Student: The target is a Flavobacterium protein containing a polymerase beta nucleotidyltransferase domain. Its sequence is: MFGIYPKSYKEILNIIDSCQSINEVIIYGSRAKGNYKEGSDIDITLLGEISKEDFSKLWHNLDDSYIPYKFDISIYNNLKSESLIEHIKRVGKTLYKRKY

The starting binder is this nanobody: EVQLVESGGGVVQPGRSLRLSCAASGFTDWFDIDHWVRQAPGKGLEWIGNILDGVPPKYNPSLKSLVTISRDDSTNTLYLQMNSLRAEDTAIYYCARTYDHYSVRRDDPEYFDSWGKGTLVTVSS

Modelled complex:
Amino acid sequence: MFGIYPKSYKEILNIIDSCQSINEVIIYGSRAKGNYKEGSDIDITLLGEISKEDFSKLWHNLDDSYIPYKFDISIYNNLKSESLIEHIKRVGKTLYKRKY
Amino acid sequence: EVQLVESGGGVVQPGRSLRLSCAASGFTDWFDIDHWVRQAPGKGLEWIGNILDGVPPKYNPSLKSLVTISRDDSTNTLYLQMNSLRAEDTAIYYCARTYDHYSVRRDDPEYFDSWGKGTLVTVSS
Repeated sequence: MFGIYPKSYKEILNIIDSCQSINEVIIYGSRAKGNYKEGSDIDITLLGEISKEDFSKLWHNLDDSYIPYKFDISIYNNLKSESLIEHIKRVGKTLYKRKY
Repeated sequence: EVQLVESGGGVVQPGRSLRLSCAASGFTDWFDIDHWVRQAPGKGLEWIGNILDGVPPKYNPSLKSLVTISRDDSTNTLYLQMNSLRAEDTAIYYCARTYDHYSVRRDDPEYFDSWGKGTLVTVSS
């Protein structure tokens, strides 16, 4: 999925799932479009009323992992760039959605 | 905009300890991740560690026993304690902050939102 190794993909989802205030994660950029290169970032934006504790947990656990990808993380509701928001709306794909 | 100013560098004898400071202005951002990085003469950047709220500080495994990172919220100041200094610890030491583009990367200037200008530490007898 999105050019991400299966083990890494599962680990990413497990880390996100552990962060209860994150309701949904959207992947965008080249990995969502399908024109990625091996070194392309995993560009993700977080939906929900994200707590600082959960943001810290997500960032730290990705940084502490052996996942061989570079991440760019944002909170969707904090984004200021209209062009980025339009890009995400146009090409963004659900990476994770929390079940109730 | 966040500004970072390091201090506390200088010439120190091998085996001694040194505490560097990084004064931050603009600490009102939603979430701050602070880093220490160093660059020895003729070498690339070496990540020392980071600190963020909610987790213990994290360190480069090769430096873990020699360094301690702390942050004082009341003075908006980041600290690096270094012990048992060796000649190979001679470097320019930088503090850096991520507060806008939350890239998960180490020791690359492109991935930190602000950098200090650095403070030189020379370990020499």

Where does it sit?

Tutor: Across a helical face bearing the target's F55, W59 and D63, and along the neighbouring strand from K70 to I75. Numbering runs sequentially along each chain, without an antibody scheme. All structures and binding changes here are computed, not measured. Each candidate is compared with its parent, the best design so far.

Student: In the binder's CDR3, Y102 rests on target F55 and I73, while R105 forms a salt bridge with target D41 and lies against K70. Would Y102F+R105G improve on the parent?

Tutor: No, the prediction is a setback. F102 keeps a backbone hydrogen bond to target I73 but stops packing against it, and G105 only grazes target W59 and D63. Losing the salt bridge may be the cost, though the changes aren't separated.

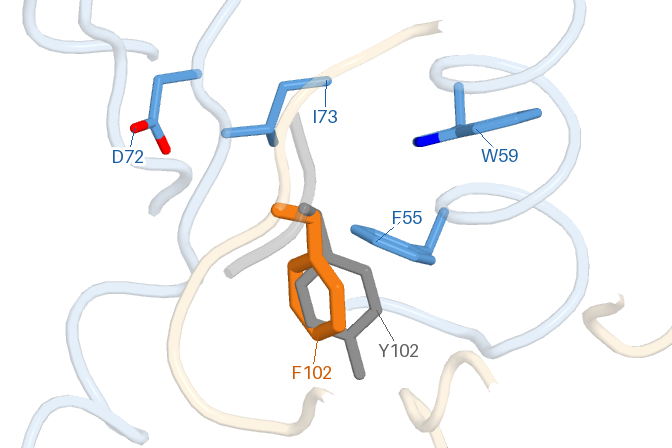
Y102F, with the old side chain gray, the new one orange, and target F55, W59, D72 and I73 blue. Dashes in these pictures mark polar contacts in a single prediction; only those that persist from model to model count as bonds in the text.

Student: W30 in CDR1 covers target S51, K52, F55 and I75, and R106 in CDR3 pairs with target D63. Does W30D+R106S strengthen binding?

Tutor: No, predicted binding weakens. D30 touches only target K52, and S106 hydrogen-bonds to target D63 without the charge pairing. Either loss could matter.

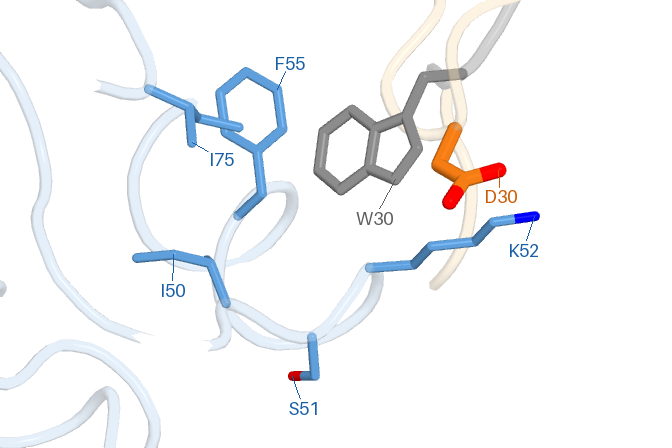
W30D beside target I50, S51, K52, F55 and I75.

Student: K58 in CDR2 forms salt bridges with target D63 and D64. How does W30I+K58R, changing it along with that same tryptophan, fare?

Tutor: Far worse in the model, with no reliable placement on the target. Both changes keep the broad chemical class, so shape may matter, but there are no contacts to judge by.

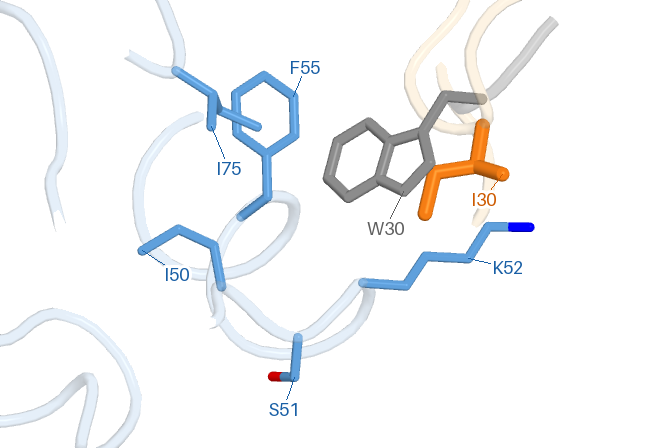
W30I beside target I50, S51, K52, F55 and I75.

Student: Is W30D+Y102F neutral? It alters two binder rings that touch target F55.

Tutor: No, it's predicted to be very detrimental, and the binding arrangement is uncertain. Disturbing both rings together may loosen the hold on that hydrophobic patch.

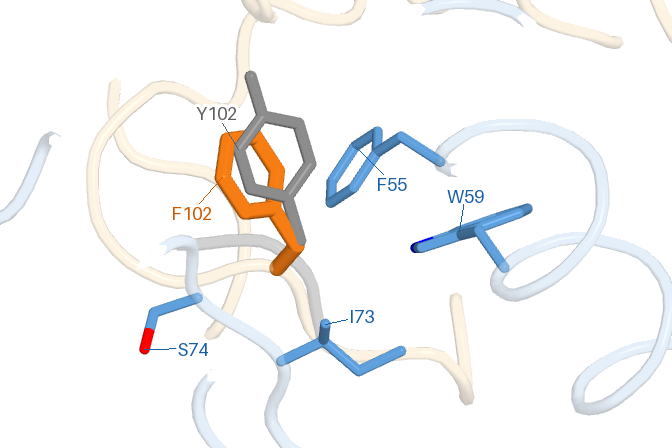
Y102F with target F55, W59, I73 and S74.

Student: W30K+I33M replaces the tryptophan again, plus a CDR1 isoleucine that touches target W59. Would it improve our binder?

Tutor: Yes, a predicted improvement, and it becomes the parent. K30 merely brushes target K52, while M33 stays on W59. The binder shifts: its F31 picks up target S51 and I75, and its L52 reaches F55, though its K58 loses the bridge to D64. F31 seems to inherit the tryptophan's job, but neither change can be credited alone.

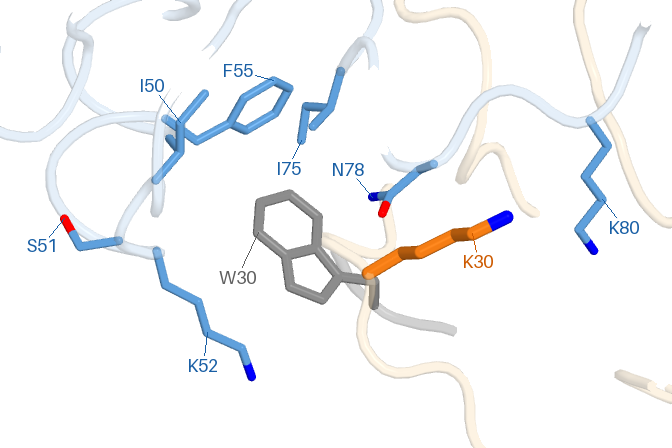
W30K among target I50, S51, K52, F55, I75, N78 and K80.

Student: S103 in CDR3 has a backbone hydrogen bond with target W59. Does S103R bring stronger binding?

Tutor: No, computed binding about matches the parent, so serine stays. R103 keeps that bond and adds a salt bridge to target D72. Perhaps immobilizing a long, well-hydrated side chain cancels the gain.

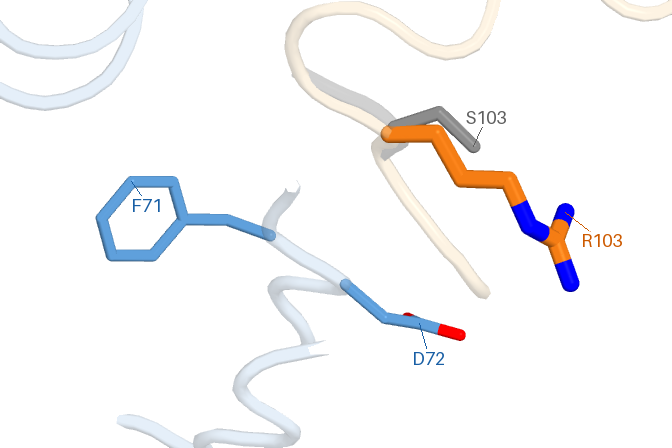
S103R near target F71 and D72.

Student: Binder M33 touches target W59, and binder R106 now pairs with target D41, beside K70. How does M33W+R106H fare?

Tutor: It's predicted to fare far worse, with no trustworthy arrangement. Tryptophan may crowd target W59, and the mostly uncharged histidine would probably give up the salt bridge.

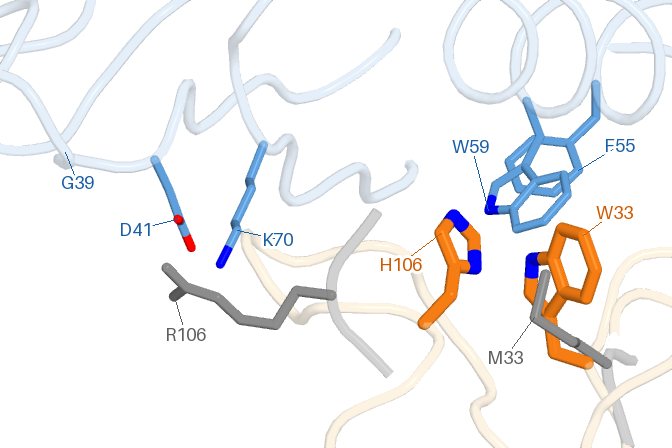
M33W+R106H overlaid on the parent's pose, with target D41, F55, W59 and K70.

Student: Y111 in CDR3 only skims target D41. Is Y111L neutral?

Tutor: No, the model finds it strongly detrimental. L111 makes no lasting target contact, and binder L52 leaves target F55, S56 and W59 for K52. The tyrosine's own contact doesn't explain this; it may support the shape of the binding loops.

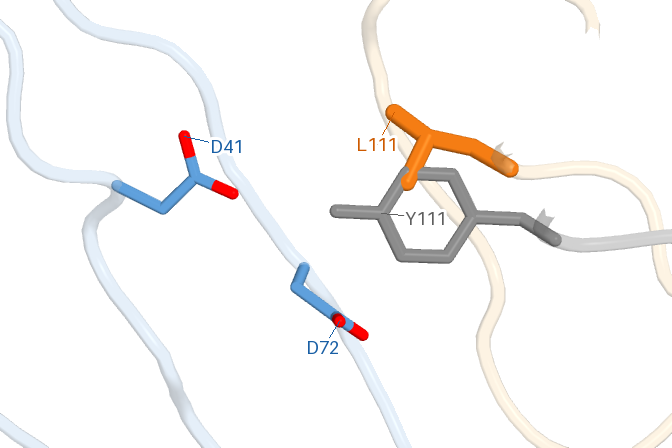
Y111L near target D41 and D72.

Student: Binder Y102 still sits against target F55 and I73. Would switching to Y102L help?

Tutor: No, a large predicted setback, without a dependable pose. Leucine is hydrophobic too, but probably can't reproduce the ring's reach and flat face.

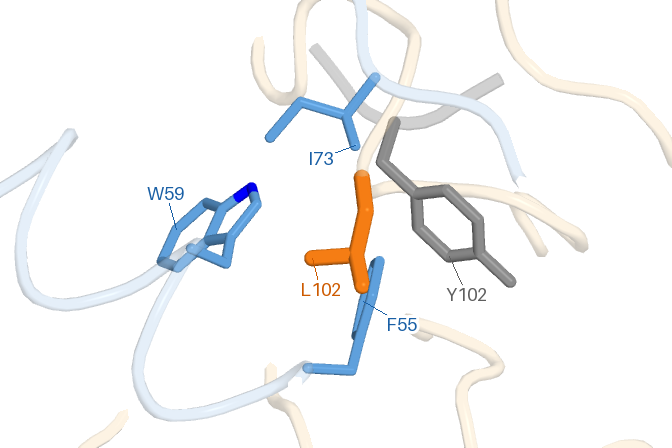
Y102L overlaid on the parent's pose, with target F55, W59 and I73.

Student: Does Y102R, at the same spot, tighten binding?

Tutor: No, modelled binding weakens sharply, and again the placement is unresolved. Arginine has the reach, but its charge likely suits those nonpolar neighbours poorly.

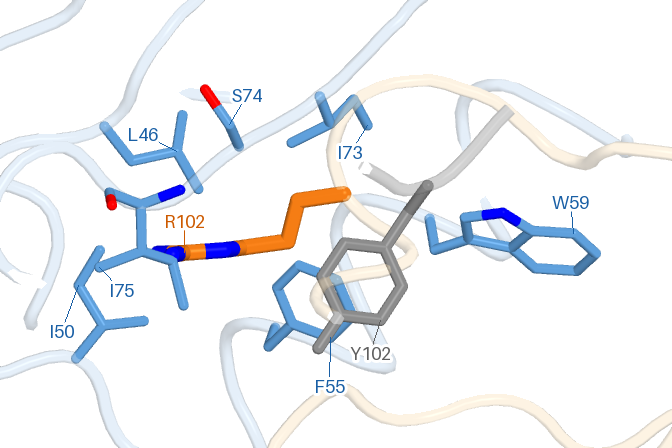
Y102R overlaid on the parent's pose, with target residues including F55, W59, I73 and I75.

Student: Binder F31 contacts target I50, S51, K52, F55 and I75. V104 in CDR3 nestles among target W59, L62, D63, F71 and I73. How does F31M+V104F do?

Tutor: Far worse by prediction, with no convincing complex. Phenylalanine may overfill the valine's pocket, or methionine may cover the other patch less well than a ring.

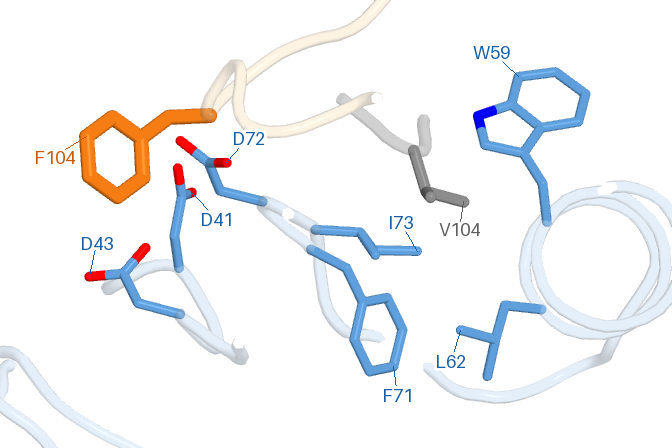
V104F overlaid on the parent's pose, with target residues including W59, L62, F71 and I73.

Student: G54 in CDR2 has no consistent target contact, and binder S103 has its backbone bond with target W59. Is G54L+S103T neutral?

Tutor: No, it's predicted to be beneficial, and both changes carry forward. L54 lies against target K52 and E53, while T103 keeps the existing bond. Charged side chains have hydrocarbon stems that leucine can cover, a plausible source of the gain, though threonine may also help by favoring an extended backbone.

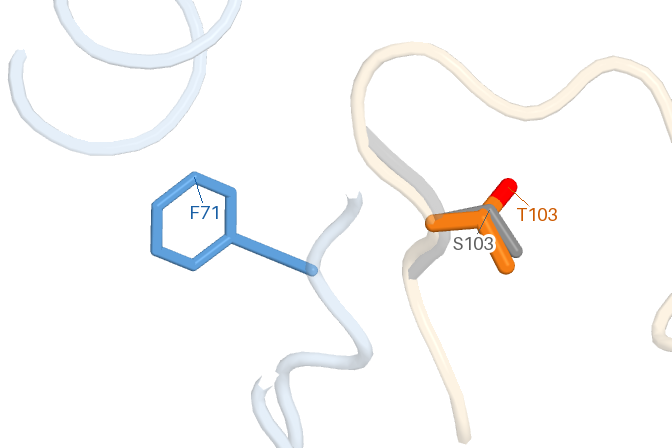
S103T next to target F71.

Student: Would Y102F alone improve this parent? The tyrosine still touches target F55 and I73.

Tutor: No, the model calls it a lateral move, so tyrosine stays. F102 keeps both contacts and the backbone bond to target I73. Given the leucine and arginine results, the ring appears to matter more than the hydroxyl. The earlier setbacks involving Y102F may reflect its partner changes or the different parent.

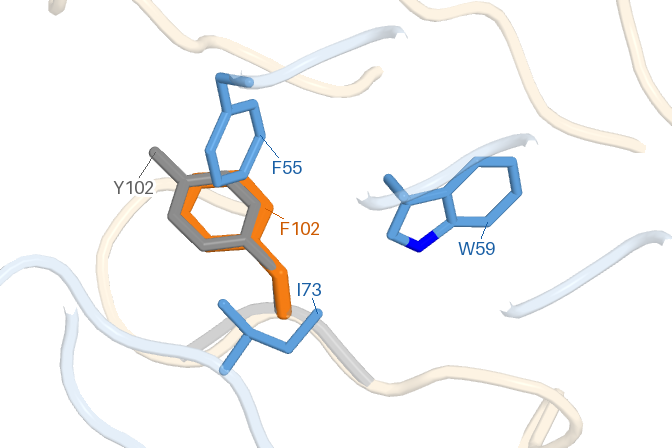
Y102F against target F55, W59 and I73.

Student: L52 in CDR2 spans target F55, S56 and W59. Does L52V strengthen binding?

Tutor: No, expected binding drops steeply, and no clear pose emerges. Valine is shorter and probably can't bridge the two aromatic rings on that helix.

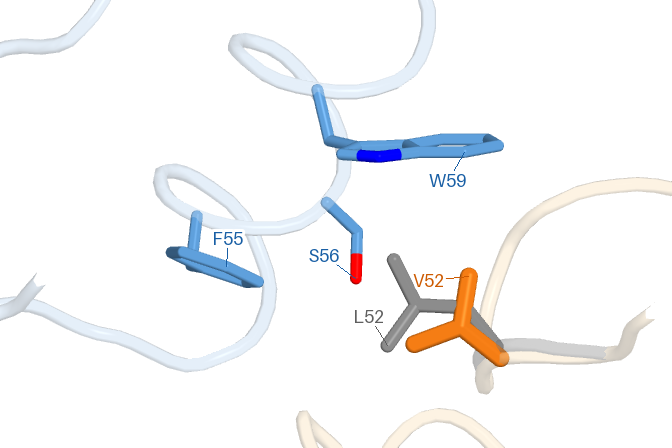
L52V overlaid on the parent's pose, with target F55, S56 and W59.

Student: P56 in CDR2 hardly reaches target H60. How does P56Q compare with the parent?

Tutor: It fares worse in the prediction. Q56 gains packing and a hydrogen bond with target H60, but binder D53 loses its salt bridge to target K52 and its backbone bond with S56. Proline's rigidity may hold the loop in place for its neighbours.

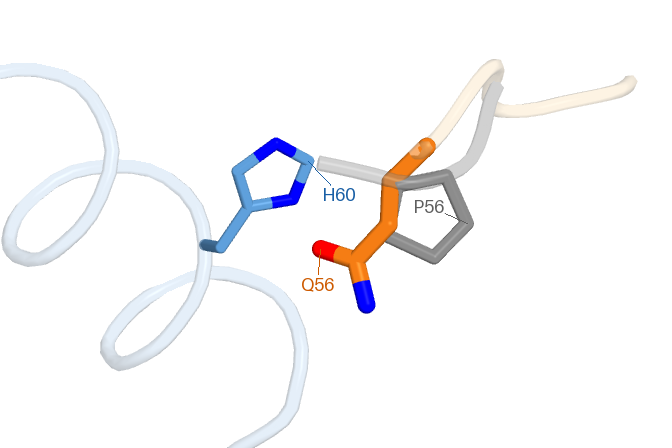
P56Q beside target H60.

Student: Binder V104 fills the pocket between target W59, L62, D63, F71 and I73. Is V104I neutral?

Tutor: Yes, about neutral as computed, and valine is retained. I104 keeps most contacts, including the backbone bond with target F71, but loses I73. The pocket seems to tolerate an extra carbon without rewarding it.

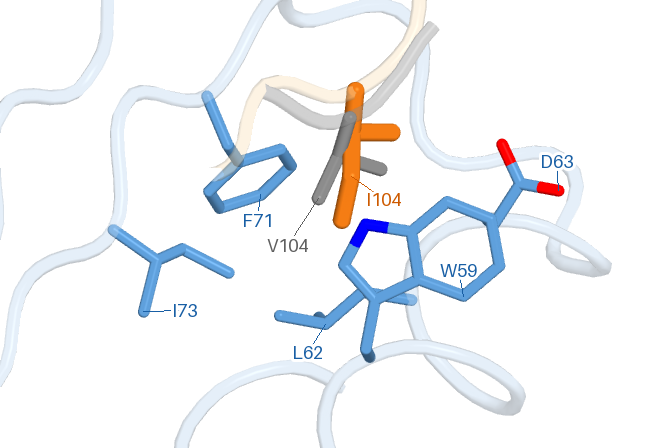
V104I among target W59, L62, D63, F71 and I73.

Student: D100 in CDR3 makes only glancing contact with target I73, S74 and N78. Would D100E be a step up?

Tutor: Yes, a modelled improvement, making it the parent. E100 settles against target L79 and K80 and hydrogen-bonds to the K80 backbone. Binder K58 also regains its bridge to target D64. The charge is unchanged, so the likely advantage is the extra length that reaches this loop.

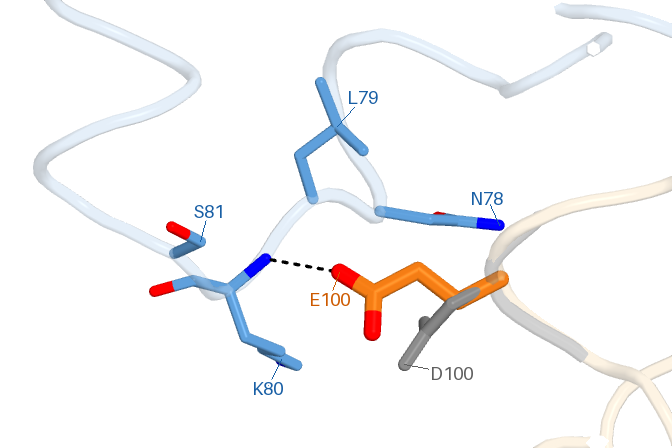
D100E beside target N78, L79, K80 and S81.

Student: Binder M33 and the pocket-filling V104 both touch target W59. Does M33I+V104A give stronger binding?

Tutor: No, predicted binding is much weaker. I33 contacts target F55 and W59, but A104 scarcely meets W59, D63 and F71. An underfilled pocket is the likelier cause, although this pair doesn't isolate it.

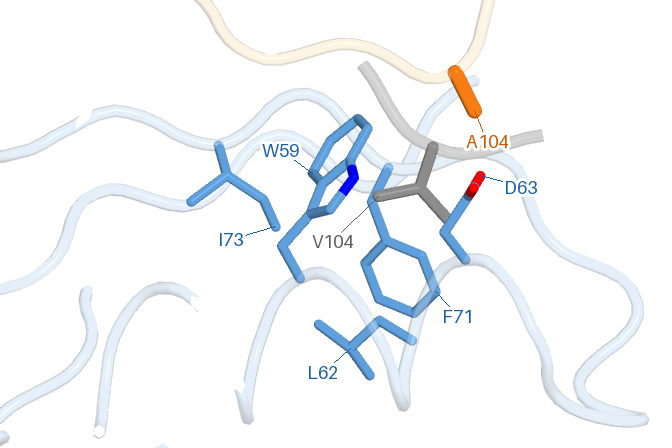
V104A among target W59, L62, D63, F71 and I73.

Student: Binder T103 has the backbone bond with target W59, and binder R106 pairs with target D41 while leaning on K70. How does T103R+R106N fare?

Tutor: About equally in the model, so the parent stands. R103 adds a salt bridge to target D72, while N106 keeps the K70 contact but loses D41. Binder K58's bridge to target D64 also goes. The gain and losses may offset each other.

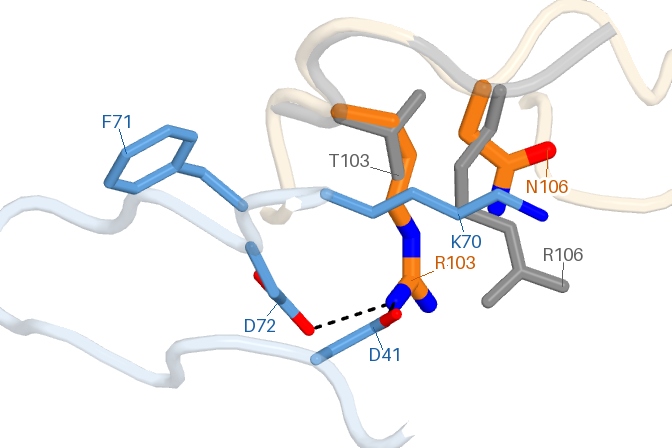
T103R+R106N with target D41, K70, F71 and D72.

Student: Which design is best overall?

Tutor: The one carrying W30K+I33M+G54L+D100E+S103T, predicted to be far better than the start, with a confidently modelled interface. Its sequence is: EVQLVESGGGVVQPGRSLRLSCAASGFTDKFDMDHWVRQAPGKGLEWIGNILDLVPPKYNPSLKSLVTISRDDSTNTLYLQMNSLRAEDTAIYYCARTYEHYTVRRDDPEYFDSWGKGTLVTVSS

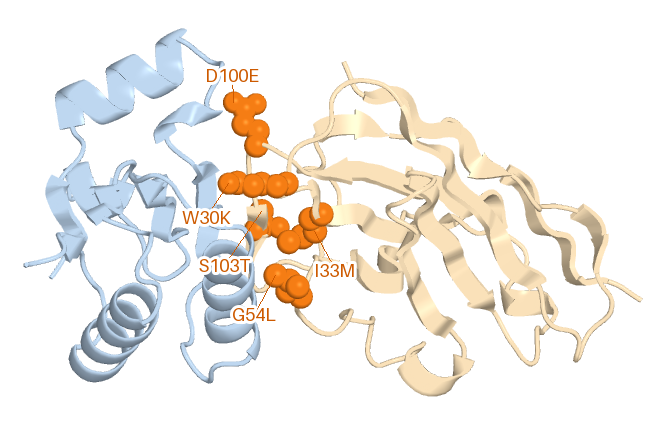
The final complex, with the target pale blue, the binder pale orange, and side chains that differ from the start as orange spheres.

Student: So what does this target want from a binder?

Tutor: The predictions favor closely fitted hydrophobic side chains around target F55 and W59. On the binder, that means an aromatic ring at 102, leucine at 52, and valine or isoleucine at 104, with F31 and M33 completing the cover. Binder positions 102 and 104 also pair their backbones with the target strand at I73 and F71.

At the rim, they favor reach: glutamate at 100 for the target's K80 loop and, in company with T103, leucine at 54 for target K52 and E53. Binder D53, K58 and R106 supply complementary charges, though an added salt bridge to target D72 brings no clear benefit.

They argue against shortening binder L52, putting leucine or arginine at 102 and, on the evidence of paired changes, making 104 much larger or smaller. They also favor keeping binder P56 and Y111, which hardly meet the target but may position the residues that do.